Interviewer: How does a binder cover a greasy stretch of helix while also satisfying the charged side chains around it? That is the problem posed by this site on the sporulation initiation inhibitor protein Soj, from Gammaproteobacteria.

Target sequence: MERKRKELQAQQSREIQTLKQTVAALCSSAVGVDRRVNRLERQGRDLEERQENIEQSNLQGDPPYSDAISMVRAGAGPDELIQELGISRDAADLIIMIHGAKREDA

Starting minibinder, 72 residues: SSEEAVEELKRDAESFADWLASSGMSKAELREEMREYIKQVVEMQDELGLTEEDEDEVDISLVKPFLSVLNQ

A model of the two together, with the target as the first chain:
């Protein structure tokens, strides 16, 4: 019983290390490969016309968080987000928290 | 690929939100956990070299599940 418990704990530790290594490998491979893909995706920016179709559907659904991010990048505060986009204060605060993290640790 | 990296970050954020929802933490504690998590996401975006568009896609994906947790 005690030997098997120690073996299970050792196996869990190895599995944790493997997961950590897998995450690190995903980070490395994404950096090394994505530069070519980013150029091809920029060529596919005909999606701007598709975004106009999505904006028409927003009458019933999703708030304009992409507009909110653009506004915060331009210096907008939470009151401005609420007034211009009609989002809740909690949503505005989250978007500002995300933008603030980019300035501090980026 | 960058599409795979973006989808992995989105999936991880939904799992994190599910964990927060079952945590029993106060709204203030939830916000602090979200702040620490967002810091880690931003570090990973930098390490992955995501474009501004890909970073925006990930950032937008955090808002809805996190807001759901705060409003539960």
């Amino acid at each position: 019983m005690e030997r098997k418990r120690k073996e299970l704990q050792a196996q869990q530790s190895r599995e944790i290390q493997t997961l950590k290594q897998t995450v690190a490998a995903l980070c490395s491979s994404a950096v090394g490969v994505d530069r070519r893909v980013n150029r091809l995706e920029r060529q596919g920016r005909d999606l701007e016309e598709r975004q106009e179709n999505i904006e028409q559907s927003n009458l019933q659904g999703d708030p304009p968080y992409s507009d909110a991010i653009s506004m915060v990048r331009a210096g907008a505060g939470p009151d401005e987000l609420i007034q211009e986009l009609g989002i809740s204060r909690d949503a505005a605060d989250l978007i500002i928290m995300i933008h603030g993290a980019k300035r501090e640790d980026a | 690929s960058s599409e795979e990296a973006v989808e992995e970050l989105k999936r991880d954020a939904e799992s994190f939100a599910d964990w927060l929802a079952s945590s029993g933490m106060s709204k203030a504690e939830l916000r602090e956990e979200m702040r620490e998590y967002i810091k880690q996401v931003v570090e990973m975006q930098d390490e992955l070299g995501l474009t501004e568009e890909d970073e925006d896609e990930v950032d937008i994906s955090l808002v809805k599940p996190f807001l759901s947790v705060l409003n539960q």

Designer: The binder's second and third helices lie against target Leu94, Met97 and Ile98, with salt bridges to target Arg73, Asp90 and Lys102. Every structure and effect here is computed, and none is measured.

Interviewer: Take Ile38Arg/Leu48Phe/Phe66Trp. In the binder, Ile38 on helix 2 rests on target Met97 and Ile98, Phe66 on helix 3 meets target Leu94, and Leu48 has no steady partner.

Designer: This variant is predicted to diminish binding greatly, and no reliable pose emerges. A charge on the greasy patch or an oversized ring could be responsible.

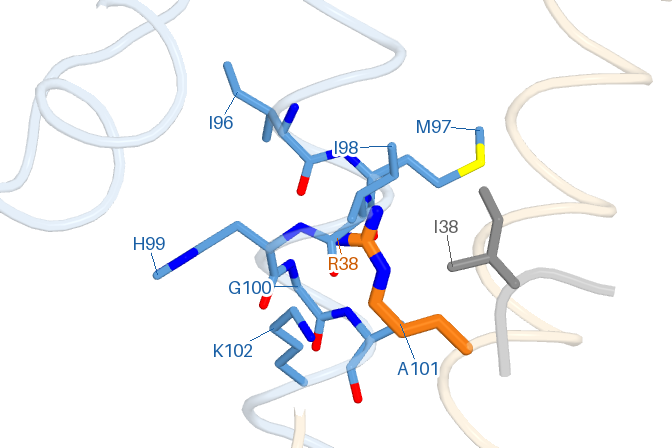
Ile38Arg near target Met97 and Ile98, with the old side chain gray, the new one orange and target residues blue. Here and below, any dashes link polar atoms that lie close in one sampled model; the discussion ignores those that don't recur across predictions.

Interviewer: What about Arg31Met/Lys64Tyr? Binder Arg31 on helix 2 pairs with target Asp90, while Lys64 on helix 3 makes no lasting contact.

Designer: The pair is predicted to diminish binding. The binder shifts, Met31 settles against target Met97, and its Tyr64 finds no partner. The new nonpolar contact may not repay the lost salt bridge.

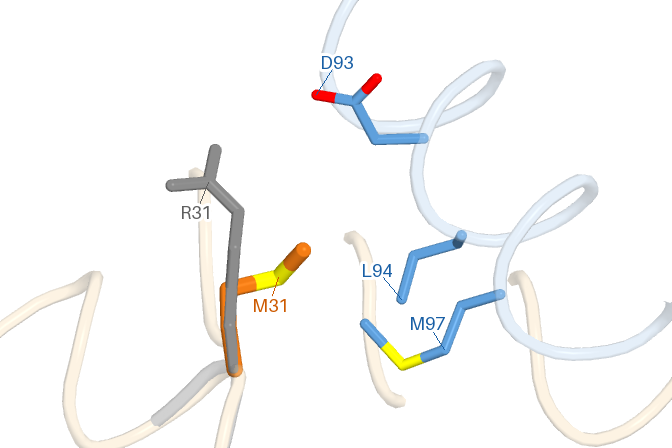
Arg31Met beside target Asp93, Leu94 and Met97.

Interviewer: And Asn71Ala, at the end of helix 3, where the asparagine grazes target Asp90?

Designer: Predicted binding is essentially unchanged, so the starting design remains the incumbent. The pose moves and the faint contact disappears, suggesting it contributes little.

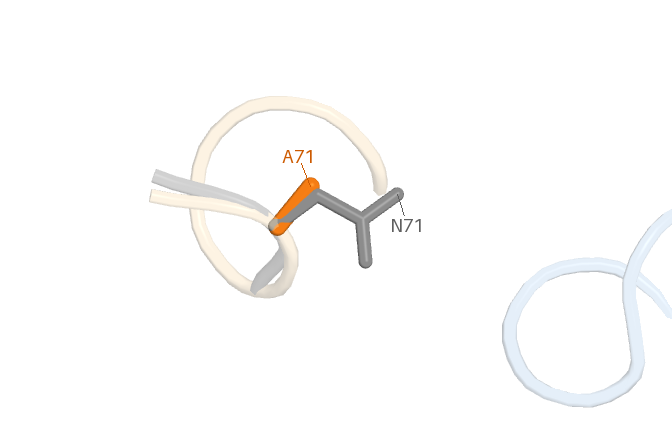
Asn71Ala, with no target residue near enough to draw.

Interviewer: Glu8Arg/Glu47Asp changes residues on helices 1 and 2, neither in steady contact with the target.

Designer: Binding is expected to stay about level, and neither substitution is kept. Despite a shift in pose, both positions remain unengaged.

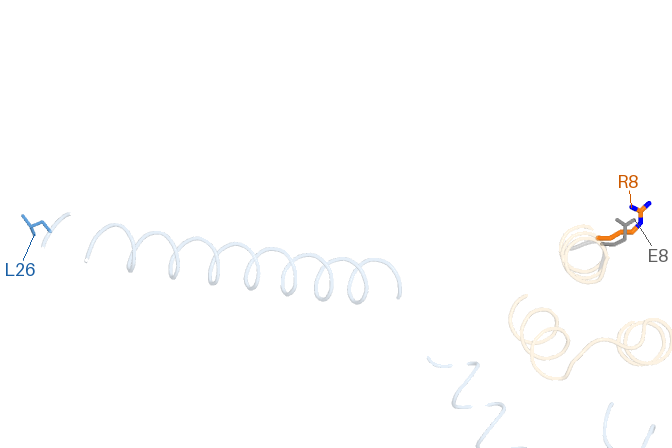
Glu8Arg with target Leu26.

Interviewer: How does Glu47Asp/Leu67Lys fare? Binder Glu47 has no partner, and Leu67 on helix 3 lies against target Asp90, Ala91 and Leu94.

Designer: It is predicted to diminish binding sharply, leaving no dependable pose. Glu47Asp appears harmless in the previous variant, so the likelier cause is lysine's charge on a largely nonpolar spot.

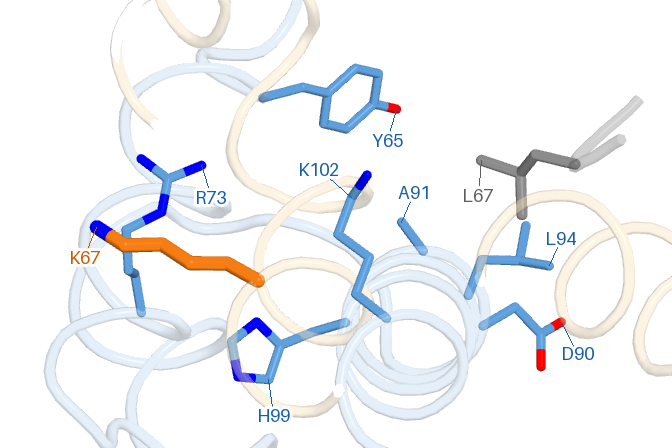
Leu67Lys near target Asp90, Ala91 and Leu94.

Interviewer: Lys27Arg/Leu67Ile changes that same leucine, along with a helix 2 lysine that pairs with target Asp90.

Designer: These are predicted to boost binding, and the variant becomes the incumbent. Binder Arg27 keeps the bridge, and Ile67 touches target Asp90 and Ala91 but leaves Leu94. In the shifted pose, binder Asp56 reaches target Ile69 and binder Val63 reaches target Ala91, while binder Arg31 loses its bridge. Better seating of helix 3 may explain the gain, though neither substitution is isolated.

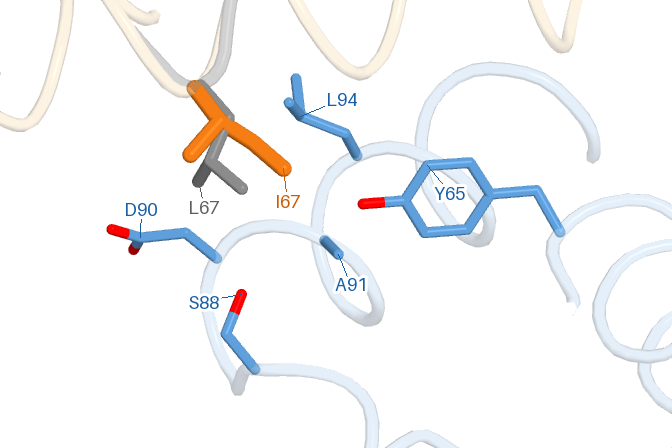
Leu67Ile among target Asp90, Ala91 and Leu94.

Interviewer: Consider Asp12Thr/Glu55Tyr. Binder Asp12 on helix 1 has no regular contact, and Glu55 on helix 3 bridges to target Lys102.

Designer: Predicted binding is greatly diminished, with no trustworthy placement. Tyrosine cannot replace the charge pair, which is a plausible cause, although the threonine might also disturb the binder's fold.

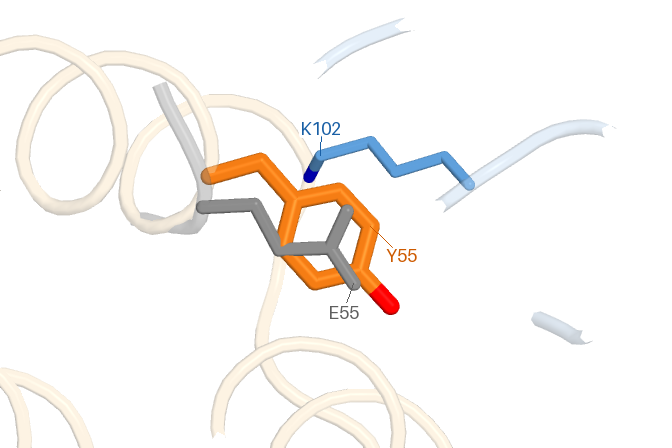
Glu55Tyr beside target Lys102.

Interviewer: What does Lys64Glu do alone? That lysine still lacks a steady partner.

Designer: It is predicted to boost binding and is carried forward. Binder Glu64 lies against target Tyr65 and hydrogen-bonds to it, and the shifted pose brings binder Met44 onto target Val23. A carboxylate is a good acceptor for a tyrosine hydroxyl, which may be why it engages where lysine and tyrosine do not.

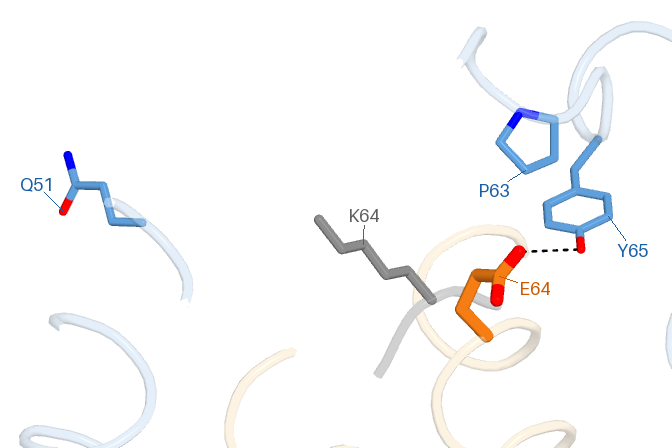
Lys64Glu with target Gln51, Pro63 and Tyr65.

Interviewer: And Asp12Trp/Glu43Lys? Binder Asp12 is unengaged, and Glu43 on helix 2 just brushes target Asp105.

Designer: Together they are predicted to diminish binding severely, and the pose becomes uncertain. Those sparse contacts do not explain it.

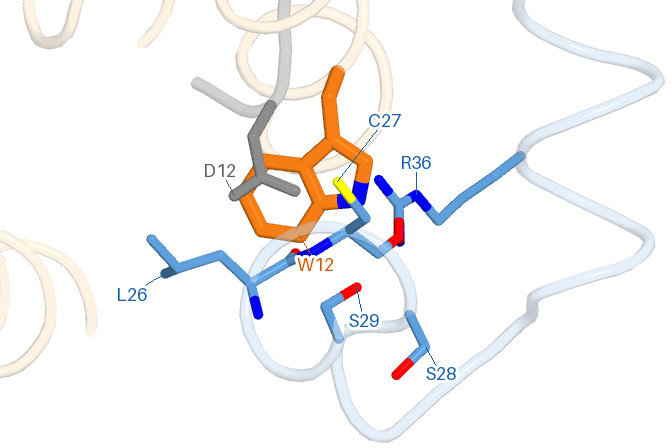
Asp12Trp near target Leu26, Cys27 and Arg36.

Interviewer: Ile38Val/Met44His alters two helix 2 contacts, the isoleucine on target Met97 and Ile98 and the methionine on target Val23.

Designer: This is predicted to diminish binding greatly. Binder Val38 now meets target Ile98 and Ala101, and His44 only skims target Lys20. Some contacts form as the binder moves, but its Gln45 loses a hydrogen bond to target Lys102. Reduced nonpolar coverage at either position could be to blame.

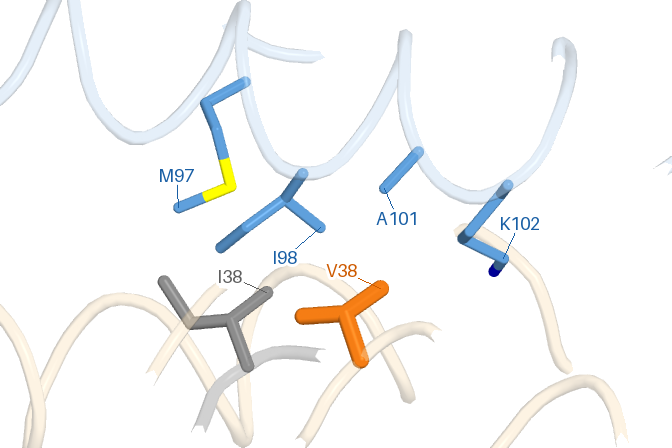
Ile38Val against target Met97, Ile98 and Ala101.

Interviewer: What of Glu55Ile/Asp59Ala? Both helix 3 acids pair with target Lys102, and the aspartate also leans on target Ile98.

Designer: Binding is predicted to diminish steeply. Binder Ile55 still touches target Lys102, and Ala59 touches target Ile98, but both bridges are gone. Binder Asp56 picks up the lysine, apparently too little to replace two acids.

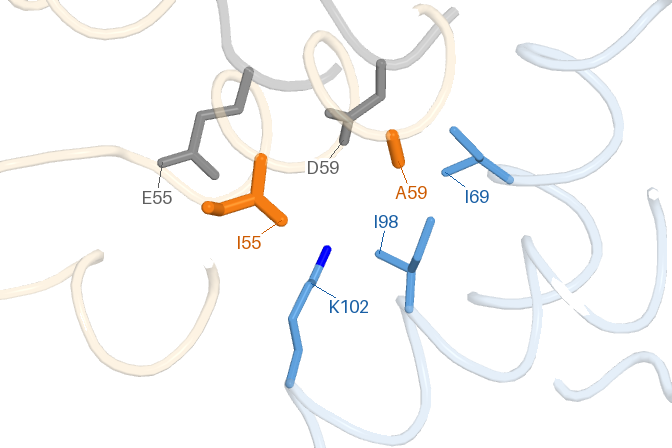
Glu55Ile/Asp59Ala with target Ile69, Ile98 and Lys102.

Interviewer: Then Glu43Arg/Ile67Ala/Asn71Ala. The glutamate grazes target Asp105, the isoleucine sits on target Asp90 and Ala91, and the asparagine brushes that same Asp90.

Designer: The trio is predicted to boost binding, giving a new incumbent. Each position keeps its contacts, while binder Val63 gains target Ile95 and binder Leu70 gains target Leu94. A smaller residue 67 may let helix 3 settle, and arginine may suit the nearby acid. Asn71Ala is neutral alone in the starting design, but credit here cannot be divided.

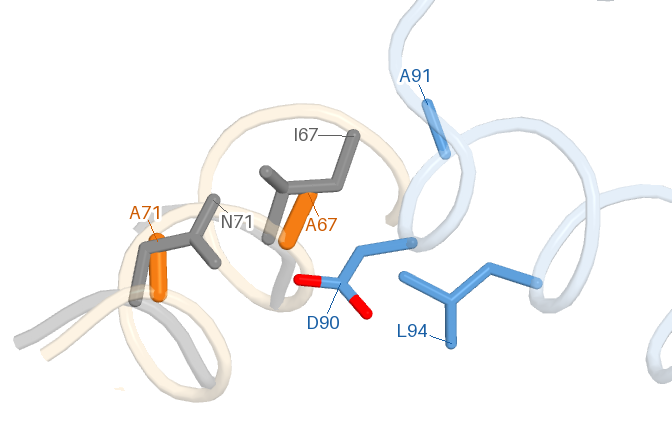
Ile67Ala/Asn71Ala near target Asp90, Ala91 and Leu94.

Interviewer: How about Arg31Tyr/Asp46Asn on helix 2? The arginine now lightly touches target Asp93 and Met97, and the aspartate sits near the like charge of target Asp105.

Designer: It is predicted to diminish binding drastically, with no credible pose. Relieving repulsion ought to help, so suspicion falls on losing binder Arg31, also replaced in an earlier losing variant. Neither variant isolates it.

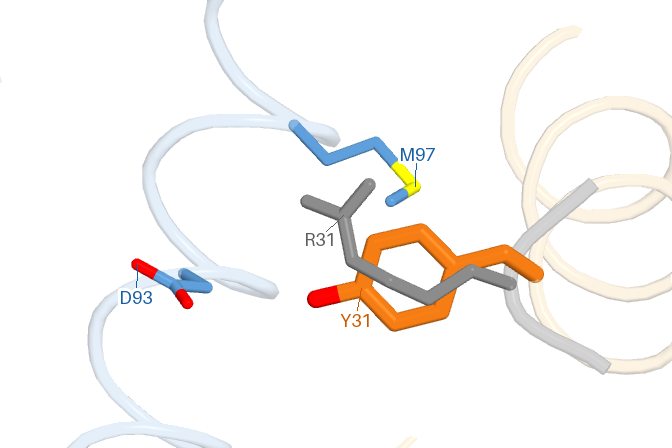
Arg31Tyr beside target Asp93 and Met97.

Interviewer: And Glu8Asp/Arg27Lys/Asp59Phe? In the binder, Glu8 is free of the target, Arg27 pairs with target Asp90, and Asp59 meets target Ile98 and Lys102.

Designer: That combination is predicted to diminish binding. Binder Lys27 keeps its bridge, while Phe59 touches both former partners without the charge pair. Binder Asp56 again takes up target Lys102, but binder Gln45 loses its hydrogen bond and Leu62 leaves target Ile98. Position 59 probably prefers an acid, though reverting position 27 may contribute.

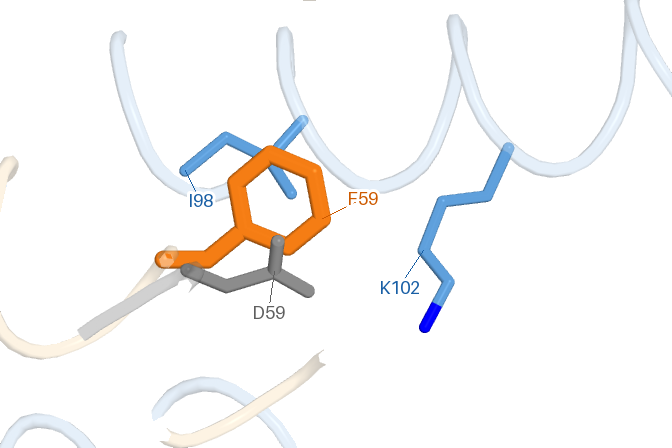
Asp59Phe against target Ile98 and Lys102.

Interviewer: Take Glu8Leu/Glu36Thr/Val42Tyr. Neither glutamate holds the target, while the helix 2 valine nestles against target Ala101, Lys102 and Asp105.

Designer: Predicted binding diminishes greatly, and no pose is convincing. Tyrosine may be too large for the valine's space, though the other substitutions cannot be cleared.

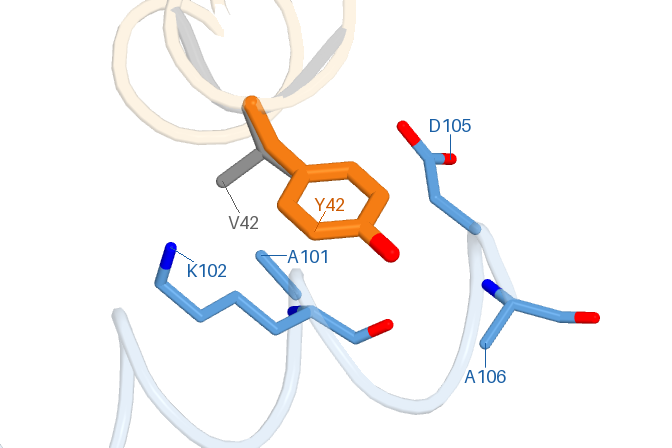
Val42Tyr near target Ala101, Lys102 and Asp105.

Interviewer: What happens with Leu62Met/Pro65His on helix 3? The leucine touches target Ile98, and the proline has no steady contact.

Designer: The pair is predicted to boost binding and is kept. Binder Met62 stays on target Ile98, and His65 of the binder remains unengaged. With the shift, binder Ala67 leaves target Asp90 and binder Leu70 leaves target Leu94, so contacts do not explain the gain. Removing proline may steady the helix, or flexible methionine may fit more easily.

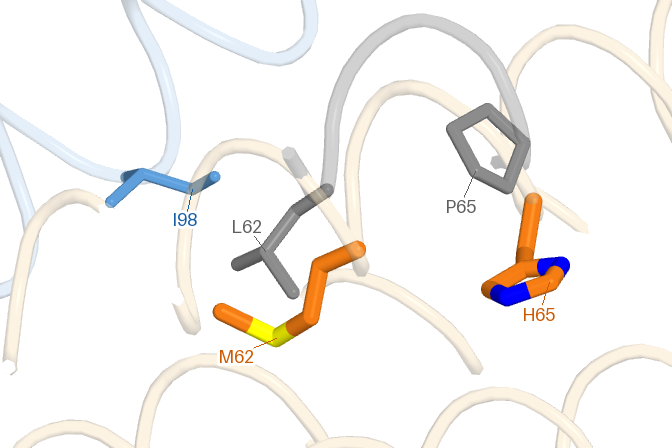
Leu62Met/Pro65His with target Ile98.

Interviewer: Which design is best overall?

Designer: That incumbent, carrying Lys27Arg/Glu43Arg/Leu62Met/Lys64Glu/Pro65His/Leu67Ala/Asn71Ala. Together these are predicted to boost binding greatly over the start, with a confidently modelled interface.

Final sequence: SSEEAVEELKRDAESFADWLASSGMSRAELREEMREYIKQVVRMQDELGLTEEDEDEVDISMVEHFASVLAQ

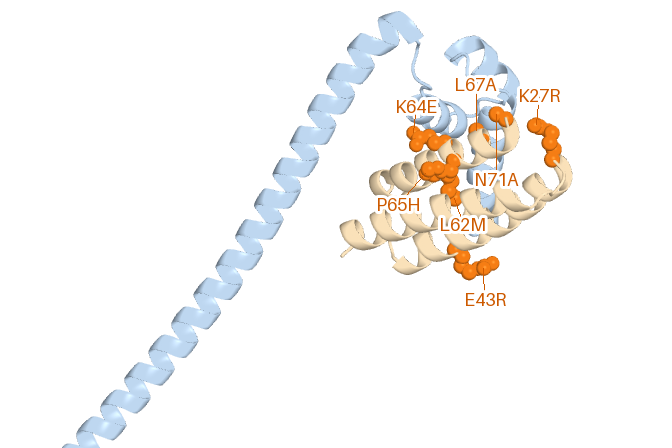
The final complex, with the target pale blue, the binder pale orange and side chains that differ from the start as orange spheres.

Interviewer: So what does this target want from a binder?

Designer: The predictions favor a nonpolar core of binder Ile38, Val42, Met62, Val63, Phe66 and Ala67, covering the target helix from Ala91 to Ala101. Alongside it, binder Ile60 and Glu64 lie against target Tyr65. Around that core they favor complementary charges: binder Arg27 for target Asp90, binder Glu52 and Asp56 for target Arg73, and binder Glu55 and Asp59 for target Lys102.

The warnings are inferences from combined substitutions. In the binder, the predictions disfavor positive charge at 38 or 67, a bulky ring at 42, replacing Arg31, and trading the acids at 55 and 59 for uncharged side chains.